Student: The target is a bacterial four helix bundle protein: MKSYRDLEIYTLSYDLAVKVHKISLKLPKYELYEEGSQIRRSSKGITSCIVEGYGRKKYKADFTKFIIYAHASCDETILHLNFLKDTHDFIAKEIEVLFDDYNKLGSKINKFLQYIETEWN

The starting nanobody, numbered sequentially along its chain, is: QLQLVESGGGLVQAGGSLRLSCTASGSTSVMGWFRQGPGKEREFVAYIIILVDRPYYADSVKGRFTISRDNAKNTLYLQMNSLKSEDTAVYYCAALPKTNKNYLVWGKGTRVTVSS

Computed backbone of the complex, before any changes:
Amino acid sequence: MKSYRDLEIYTLSYDLAVKVHKISLKLPKYELYEEGSQIRRSSKGITSCIVEGYGRKKYKADFTKFIIYAHASCDETILHLNFLKDTHDFIAKEIEVLFDDYNKLGSKINKFLQYIETEWN
Amino acid sequence: QLQLVESGGGLVQAGGSLRLSCTASGSTSVMGWFRQGPGKEREFVAYIIILVDRPYYADSVKGRFTISRDNAKNTLYLQMNSLKSEDTAVYYCAALPKTNKNYLVWGKGTRVTVSS
């Protein structure tokens, strides 16, 4: 049975969002509702955009639009990872291991977008 | 290597306006403005996600500052209105390079001083 749960970009984005959520809870209290809130929103936004795009998959333009939104949220998450790395030394090592994973996710979202452009009717 | 060049800083009276510019030498995924006031930590001001042209603002500047860009000139702008003394800071352009997202590229900064 086909589902958005069969998409590698769904599974990967979900697992990374859980990791980001847990890391963000280690931030000082003032950051919890500042940068912590922003990175939780953007990382979970990747997954929600993928799910929403899949739900509209019979309309190629709508499917494409939400996958583009997922990629944008991935770039936004990487921005926040950089900022947290540069401003909070105590968590920088934990954040640094996520960059490869999010860069890989961004690459996979782009490849999926190319698949939609060429193979979706 | 991606380079960022800021301009437009200066001295302005409270309630006044100022426009900052930042020109990038290459492709970026995100561009934004950060600031560091006297004795304070560097803080987020505004950024724009290039792919979708969508801005985000810190709560302290919402309604007063507007971020925008000129794609043809690869230039980011920050329009600062209703300036307050607490807006006094060095303003830094920052960008996430499209080709390497493992670090932010920072400009040298431009000083904004708001006098009463």

Tutor: Every structure and outcome here is a computed prediction, with nothing measured in a lab.

Student: Is Asn102 to Tyr a neutral replacement as far as binding goes?

Tutor: No, it is predicted to be beneficial. Asparagine hydrogen-bonds to target Asn103 and has a backbone hydrogen bond with Lys85. Tyrosine lies against target Phe99, Asp100 and Asn103 and hydrogen-bonds to Asp100, so its ring probably helps by covering more surface. This becomes the incumbent, the best design so far, on which trials build until another beats it.

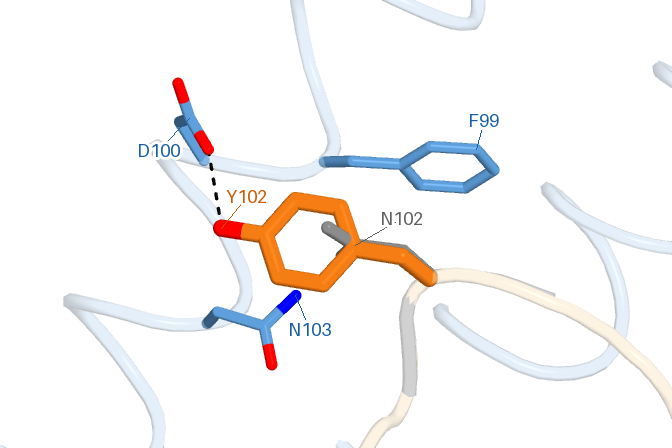
Asn102 to Tyr, with the old side chain gray, the new one orange, and target Phe99, Asp100 and Asn103 blue. Here and below, any dashes link polar atoms that lie close in one sampled model; a bond that most other predictions lack is treated as absent in the text.

Student: What would you expect from Leu51 to Ile with Tyr102 to Ser?

Tutor: Probably much weaker binding. Isoleucine keeps target Ile68 and trades His71 for Ala72, while serine only grazes the patch tyrosine covered. Losing the ring is a plausible cause, though either replacement could contribute.

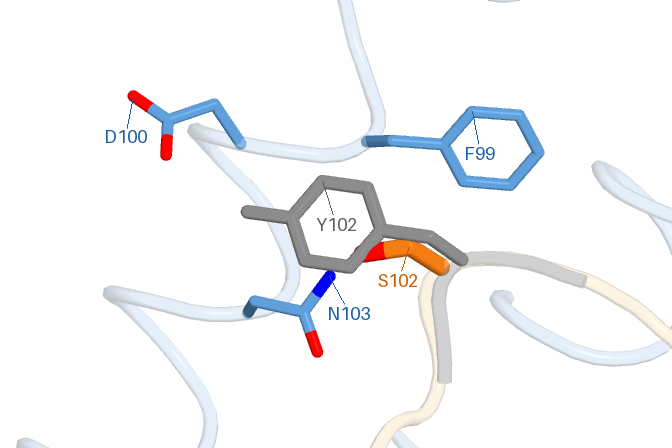
Tyr102 to Ser beside target Phe99, Asp100 and Asn103.

Student: Compared with the incumbent, does Val30 to Tyr with Leu104 to Ser improve binding?

Tutor: No, predicted binding declines sharply. In the incumbent, valine rests on target Asp75 and Leu79, and leucine on Leu79, Asn82 and Phe83. The variant cannot be placed reliably, so disruption around target Leu79 is only a guess.

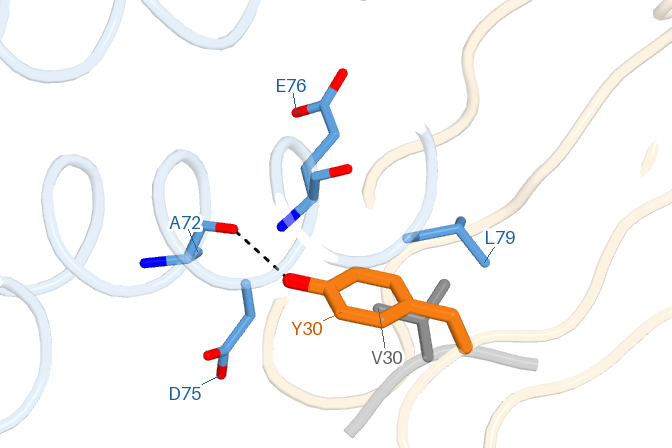
Val30 to Tyr near target Ala72, Asp75, Glu76 and Leu79.

Student: So if I introduce Leu96 to His and Tyr102 to Arg, does binding go down?

Tutor: Yes, it drops steeply in the prediction. The leucine touching target Ile78 and the ring on target Phe99 both give way to more polar groups. That may cost hydrophobic contact, but there is no trustworthy arrangement to inspect.

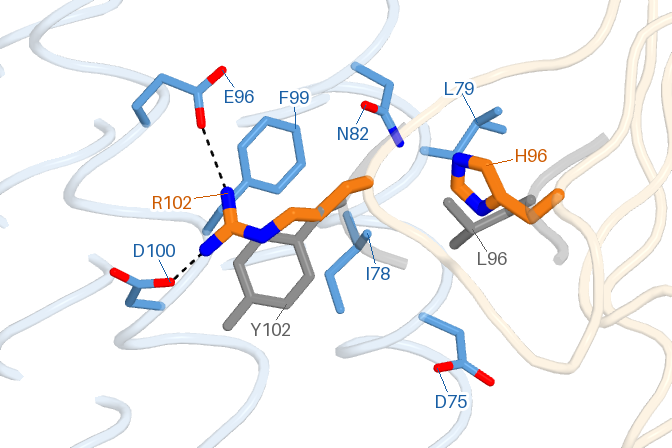
Leu96 to His and Tyr102 to Arg near target Ile78, Phe99 and Asp100.

Student: Is Val52 to Trp neutral?

Tutor: No, it is predicted to be highly detrimental. Valine fits against target Tyr69 and Ala72. Tryptophan may be too bulky there, although its contacts remain uncertain.

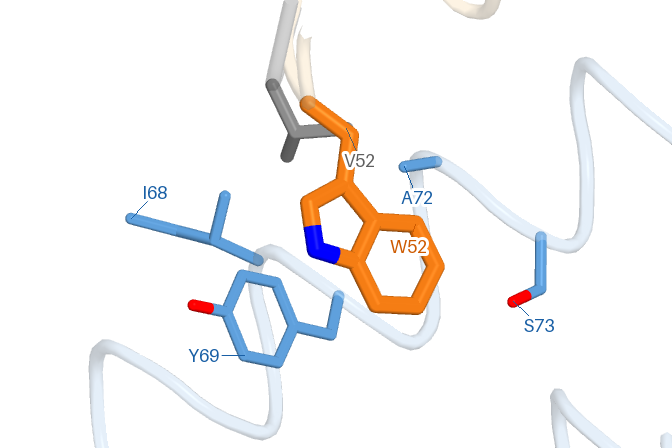
Val52 to Trp beside target Ile68, Tyr69, Ala72 and Ser73.

Student: What should Lys101 to Arg with Leu104 to Ala do to binding?

Tutor: They are expected to weaken it greatly. Arginine preserves lysine's salt bridge to target Asp75 and its contact with Ile78. Alanine keeps target Asn82 but falls short of Leu79 and Phe83, a possible cause that this pair cannot isolate.

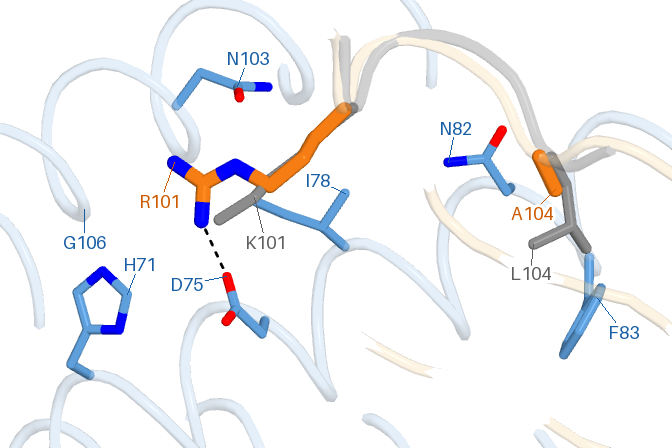
Lys101 to Arg and Leu104 to Ala with target Asp75, Ile78, Asn82 and Phe83.

Student: Does Lys101 to Gly with Tyr103 to Ser improve on the incumbent?

Tutor: No, computed binding is far poorer, and the variant has no dependable placement. Glycine cannot supply lysine's salt bridge to target Asp75 and may loosen the loop. The tyrosine only brushes target Asn82, so its part is unclear.

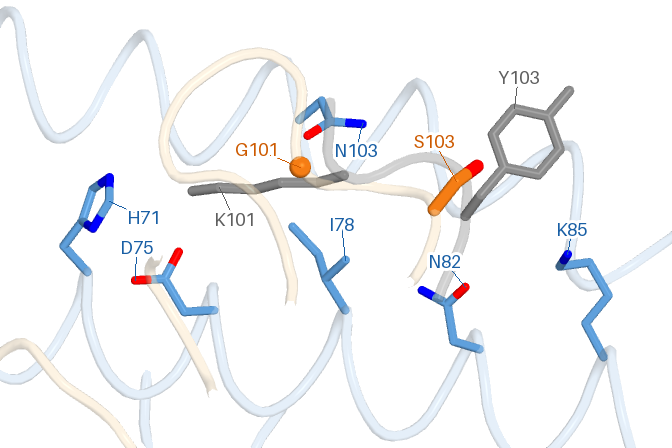
Lys101 to Gly and Tyr103 to Ser near target Asp75, Ile78 and Asn82.

Student: If I introduce just Tyr103 to Glu, does binding fall?

Tutor: Yes, predicted binding falls a long way. Glutamate, like tyrosine, hardly meets target Asn82, and it only skims Lys85. Binder Tyr47 also loses its hydrogen bond to target Arg41, but the contacts don't explain so large a drop.

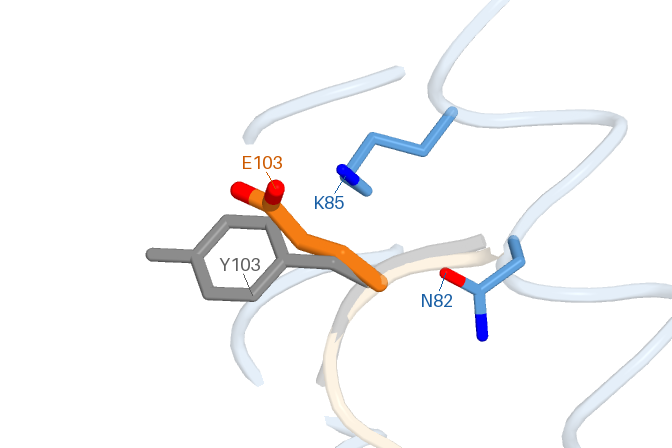
Tyr103 to Glu beside target Asn82 and Lys85.

Student: Is Lys101 to Arg with Tyr103 to His a neutral change?

Tutor: No, it is modelled as very harmful. Arginine retains lysine's contacts with target Asp75, Ile78 and Asn82, and histidine gains a backbone hydrogen bond with Asn82. Binder Ser29 slips off target Asp75, but these small shifts offer no clear explanation.

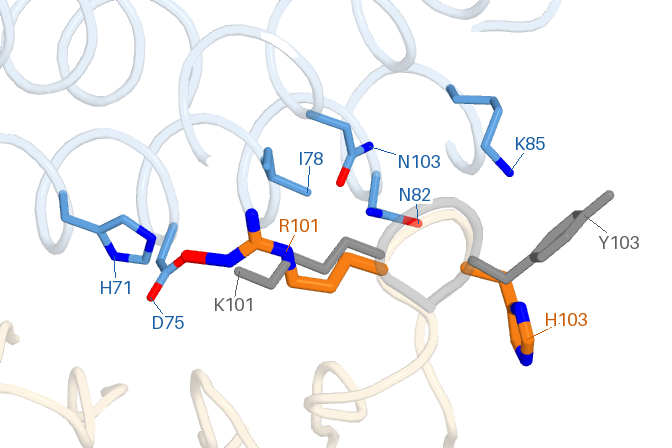
Lys101 to Arg and Tyr103 to His with target Asp75, Ile78 and Asn82.

Student: What would you expect Tyr47 to Phe with Tyr102 to Leu to do?

Tutor: Probably weaken binding severely, and no reliable complex is predicted. Binder Tyr47 hydrogen-bonds to target Arg41, Glu76 and His80, and binder Tyr102 to target Asp100. Both replacements remove a hydroxyl, which may leave those polar partners unsatisfied.

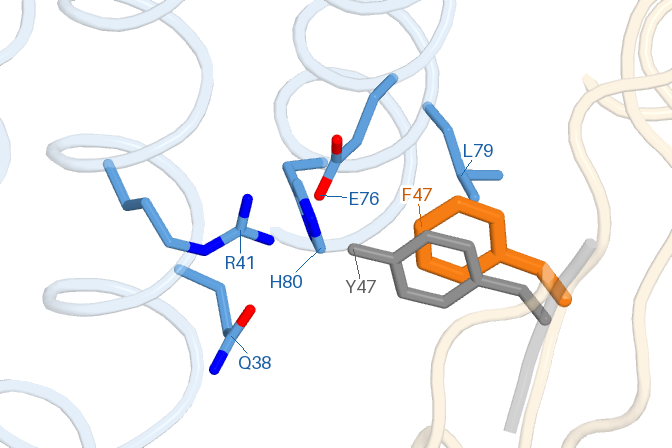
Tyr47 to Phe among target Gln38, Arg41, Glu76 and His80.

Student: Does the version with Val30 to Ile and Lys101 to Ala bind better than the incumbent?

Tutor: No, predicted binding declines. Isoleucine keeps valine's contacts with target Asp75 and Leu79, whereas alanine gives up the Asp75 salt bridge and the Ile78 contact. That may be the cost, though binder Tyr47 and Tyr56 also lose contacts with target Arg41.

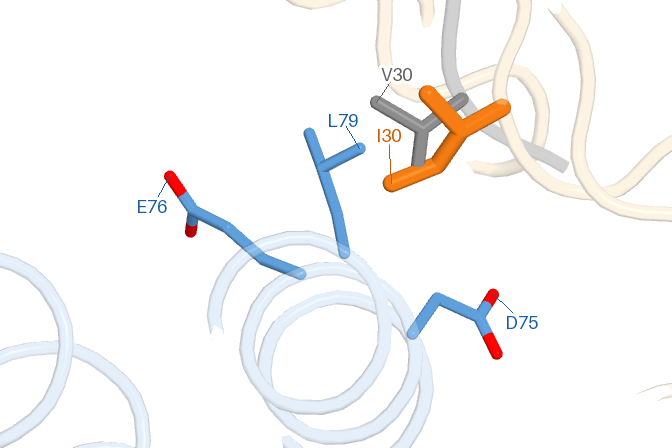
Val30 to Ile beside target Asp75, Glu76 and Leu79.

Student: So with Tyr47 to Lys and Tyr56 to Asn, does binding go down?

Tutor: No, it is predicted to go up. Lysine keeps a hydrogen bond to target His80, adds one to Gln38 and forms a salt bridge with Glu76. Asparagine exchanges packing against target Arg41 and Glu76 for a hydrogen bond to Gln38. This polar network may outweigh having lysine near the positive target Arg41. Neither replacement earns sole credit, and both enter the incumbent.

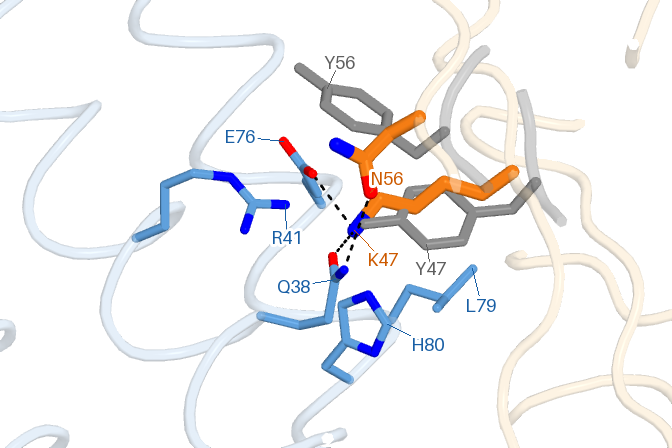
Tyr47 to Lys and Tyr56 to Asn among target Gln38, Arg41, Glu76 and His80.

Student: Is Val30 to Arg with Tyr102 to Pro neutral?

Tutor: No, it is predicted to be very damaging, and the new contacts are uncertain. Arginine may crowd valine's spot on target Asp75 and Leu79, while proline removes the aromatic ring from target Phe99 and constrains the loop.

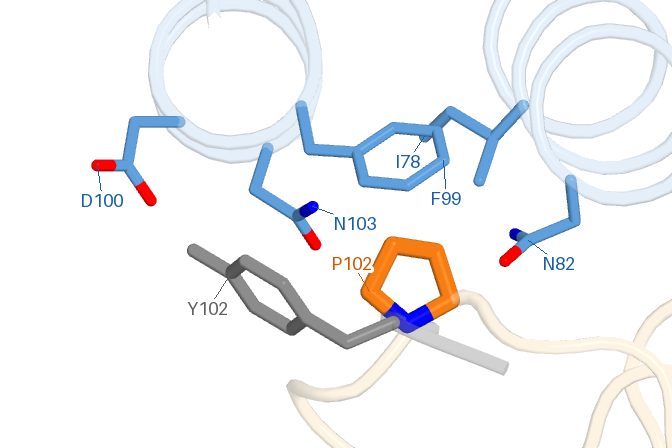
Tyr102 to Pro, with the variant laid onto the earlier design's pose, near target Phe99, Asp100 and Asn103.

Student: What should Val30 to Leu with Tyr102 to Arg do?

Tutor: Expect much weaker binding. Leucine keeps target Leu79 but moves from Asp75 to Glu76. Arginine forms salt bridges with target Glu96 and Asp100 and still touches Phe99, but loses Asn103. Packing elsewhere on target His71, Asp75 and His80 also goes, so new salt bridges need not mean a net gain.

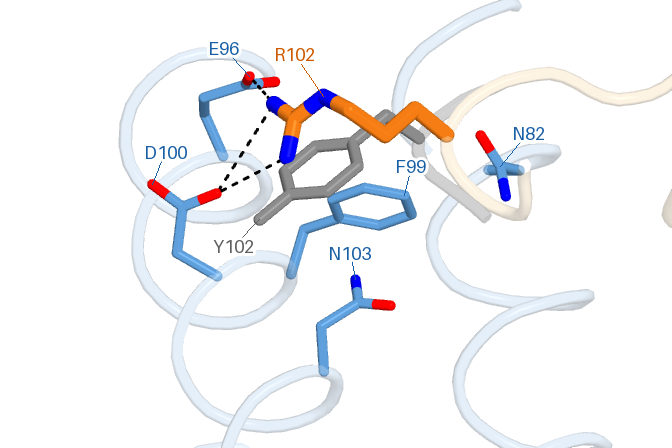
Tyr102 to Arg beside target Glu96, Phe99, Asp100 and Asn103.

Student: Does Leu104 to Ala alone improve on the incumbent?

Tutor: No, computed binding declines greatly. Leucine touches target Leu79, Asn82 and Phe83, while alanine reaches only Asn82. A methyl group seems too short to cover this part of the helix, which may also help explain the earlier pair containing this replacement.

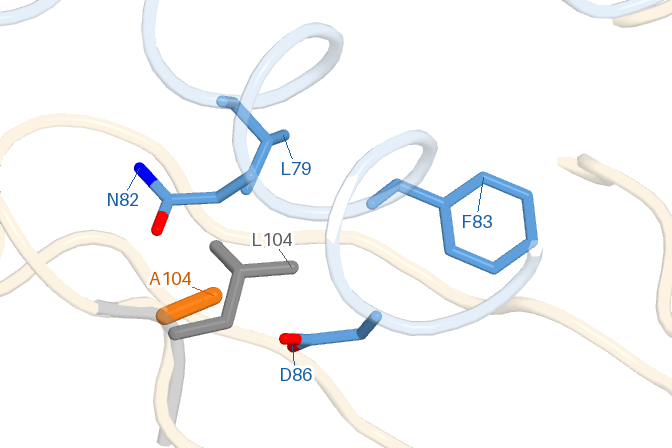
Leu104 to Ala near target Leu79, Asn82 and Phe83.

Student: If I introduce Ser29 to Trp and Tyr103 to Leu, does binding drop?

Tutor: Yes, predicted binding drops heavily. Tryptophan touches target Asp75 as serine does, gaining no new partner for its bulk. Leucine loses the backbone hydrogen bond with target Asn82, and binder Leu104 comes off target Leu79, suggesting a disturbed loop.

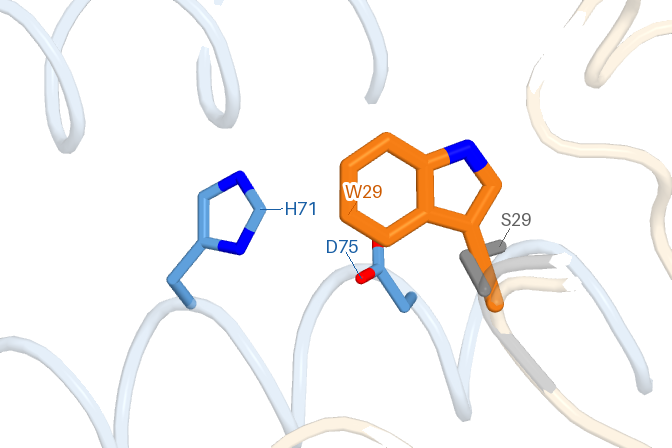
Ser29 to Trp beside target His71 and Asp75.

Student: Is Leu96 to Glu neutral for binding?

Tutor: No, it is predicted to be strongly detrimental. Leucine lies against target Asp75, Ile78 and Leu79. Glutamate keeps the latter two and hydrogen-bonds to the Leu79 backbone, but a negative charge between hydrophobic residues and near Asp75 is probably costly.

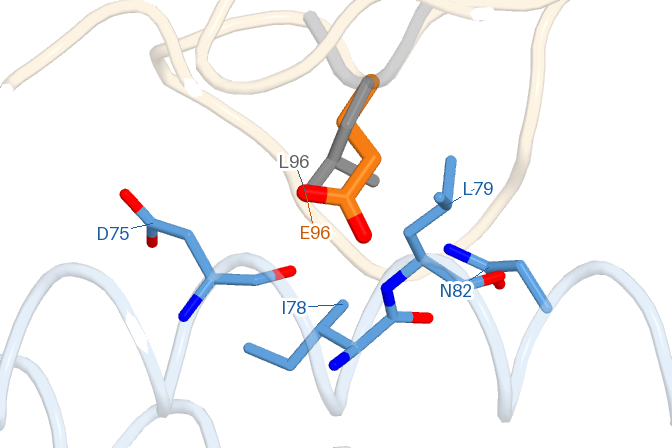
Leu96 to Glu among target Asp75, Ile78, Leu79 and Asn82.

Student: What would you expect from Tyr103 to Arg with Leu104 to Asn?

Tutor: Stronger binding, according to the prediction. Where tyrosine has a backbone hydrogen bond with target Asn82, arginine forms a salt bridge with Asp86, despite the like charge of nearby Lys85. Asparagine gives up leucine's contact with target Phe83 but still meets Leu79 and Asn82, hydrogen-bonding to Asn82 and the Leu79 backbone. These polar links plausibly repay the lost packing. Their contributions cannot be separated, and both replacements are kept.

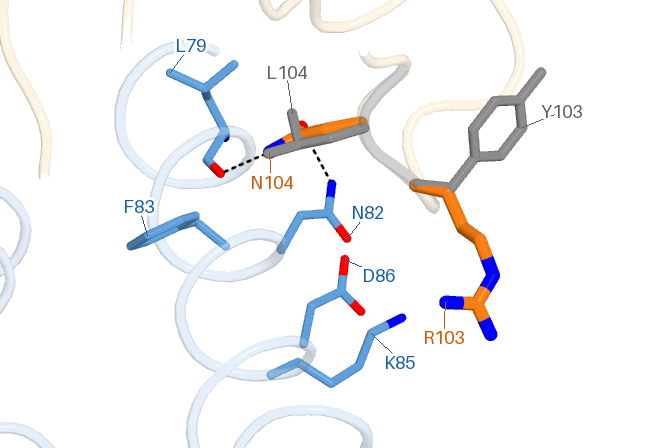
Tyr103 to Arg and Leu104 to Asn with target Leu79, Asn82, Lys85 and Asp86.

Student: Which design is best overall?

Tutor: The one carrying Tyr47 to Lys, Tyr56 to Asn, Asn102 to Tyr, Tyr103 to Arg and Leu104 to Asn. Its interface is confidently modelled, and it is predicted to bind far better than the start. Its sequence is: QLQLVESGGGLVQAGGSLRLSCTASGSTSVMGWFRQGPGKEREFVAKIIILVDRPNYADSVKGRFTISRDNAKNTLYLQMNSLKSEDTAVYYCAALPKTNKYRNVWGKGTRVTVSS

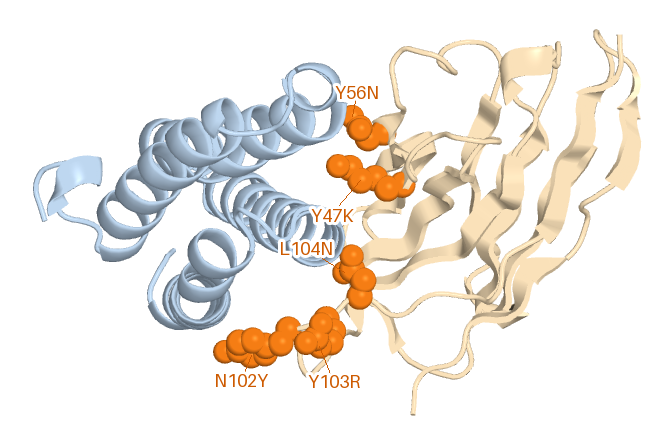
The whole final complex, with the target pale blue, the binder pale orange and side chains that differ from the start as orange spheres.

Student: What does this target want from a binder?

Tutor: The predictions favor modest hydrophobic side chains along the target helix from Ile68 to Leu79, supplied by binder Val30, Ile49, Leu51, Val52 and Leu96, although Ile49 is never varied. They also favor binder Lys101 pairing with target Asp75, and binder Tyr102 covering target Phe99 and hydrogen-bonding to Asp100, the only gain traced to a single replacement.

Around that core they favor matched polar groups, supported only as pairs: binder Lys47 and Asn56 facing target Gln38, Glu76 and His80, and binder Arg103 and Asn104 facing target Leu79, Asn82 and Asp86.

In the binder, they argue against great bulk at 52, negative charge at 96 or 103, and a side chain at 104 too short to reach target Leu79. Replacing binder Val30, Lys101 or Tyr102 also looks risky, even with similar residues, though that evidence comes entirely from paired replacements.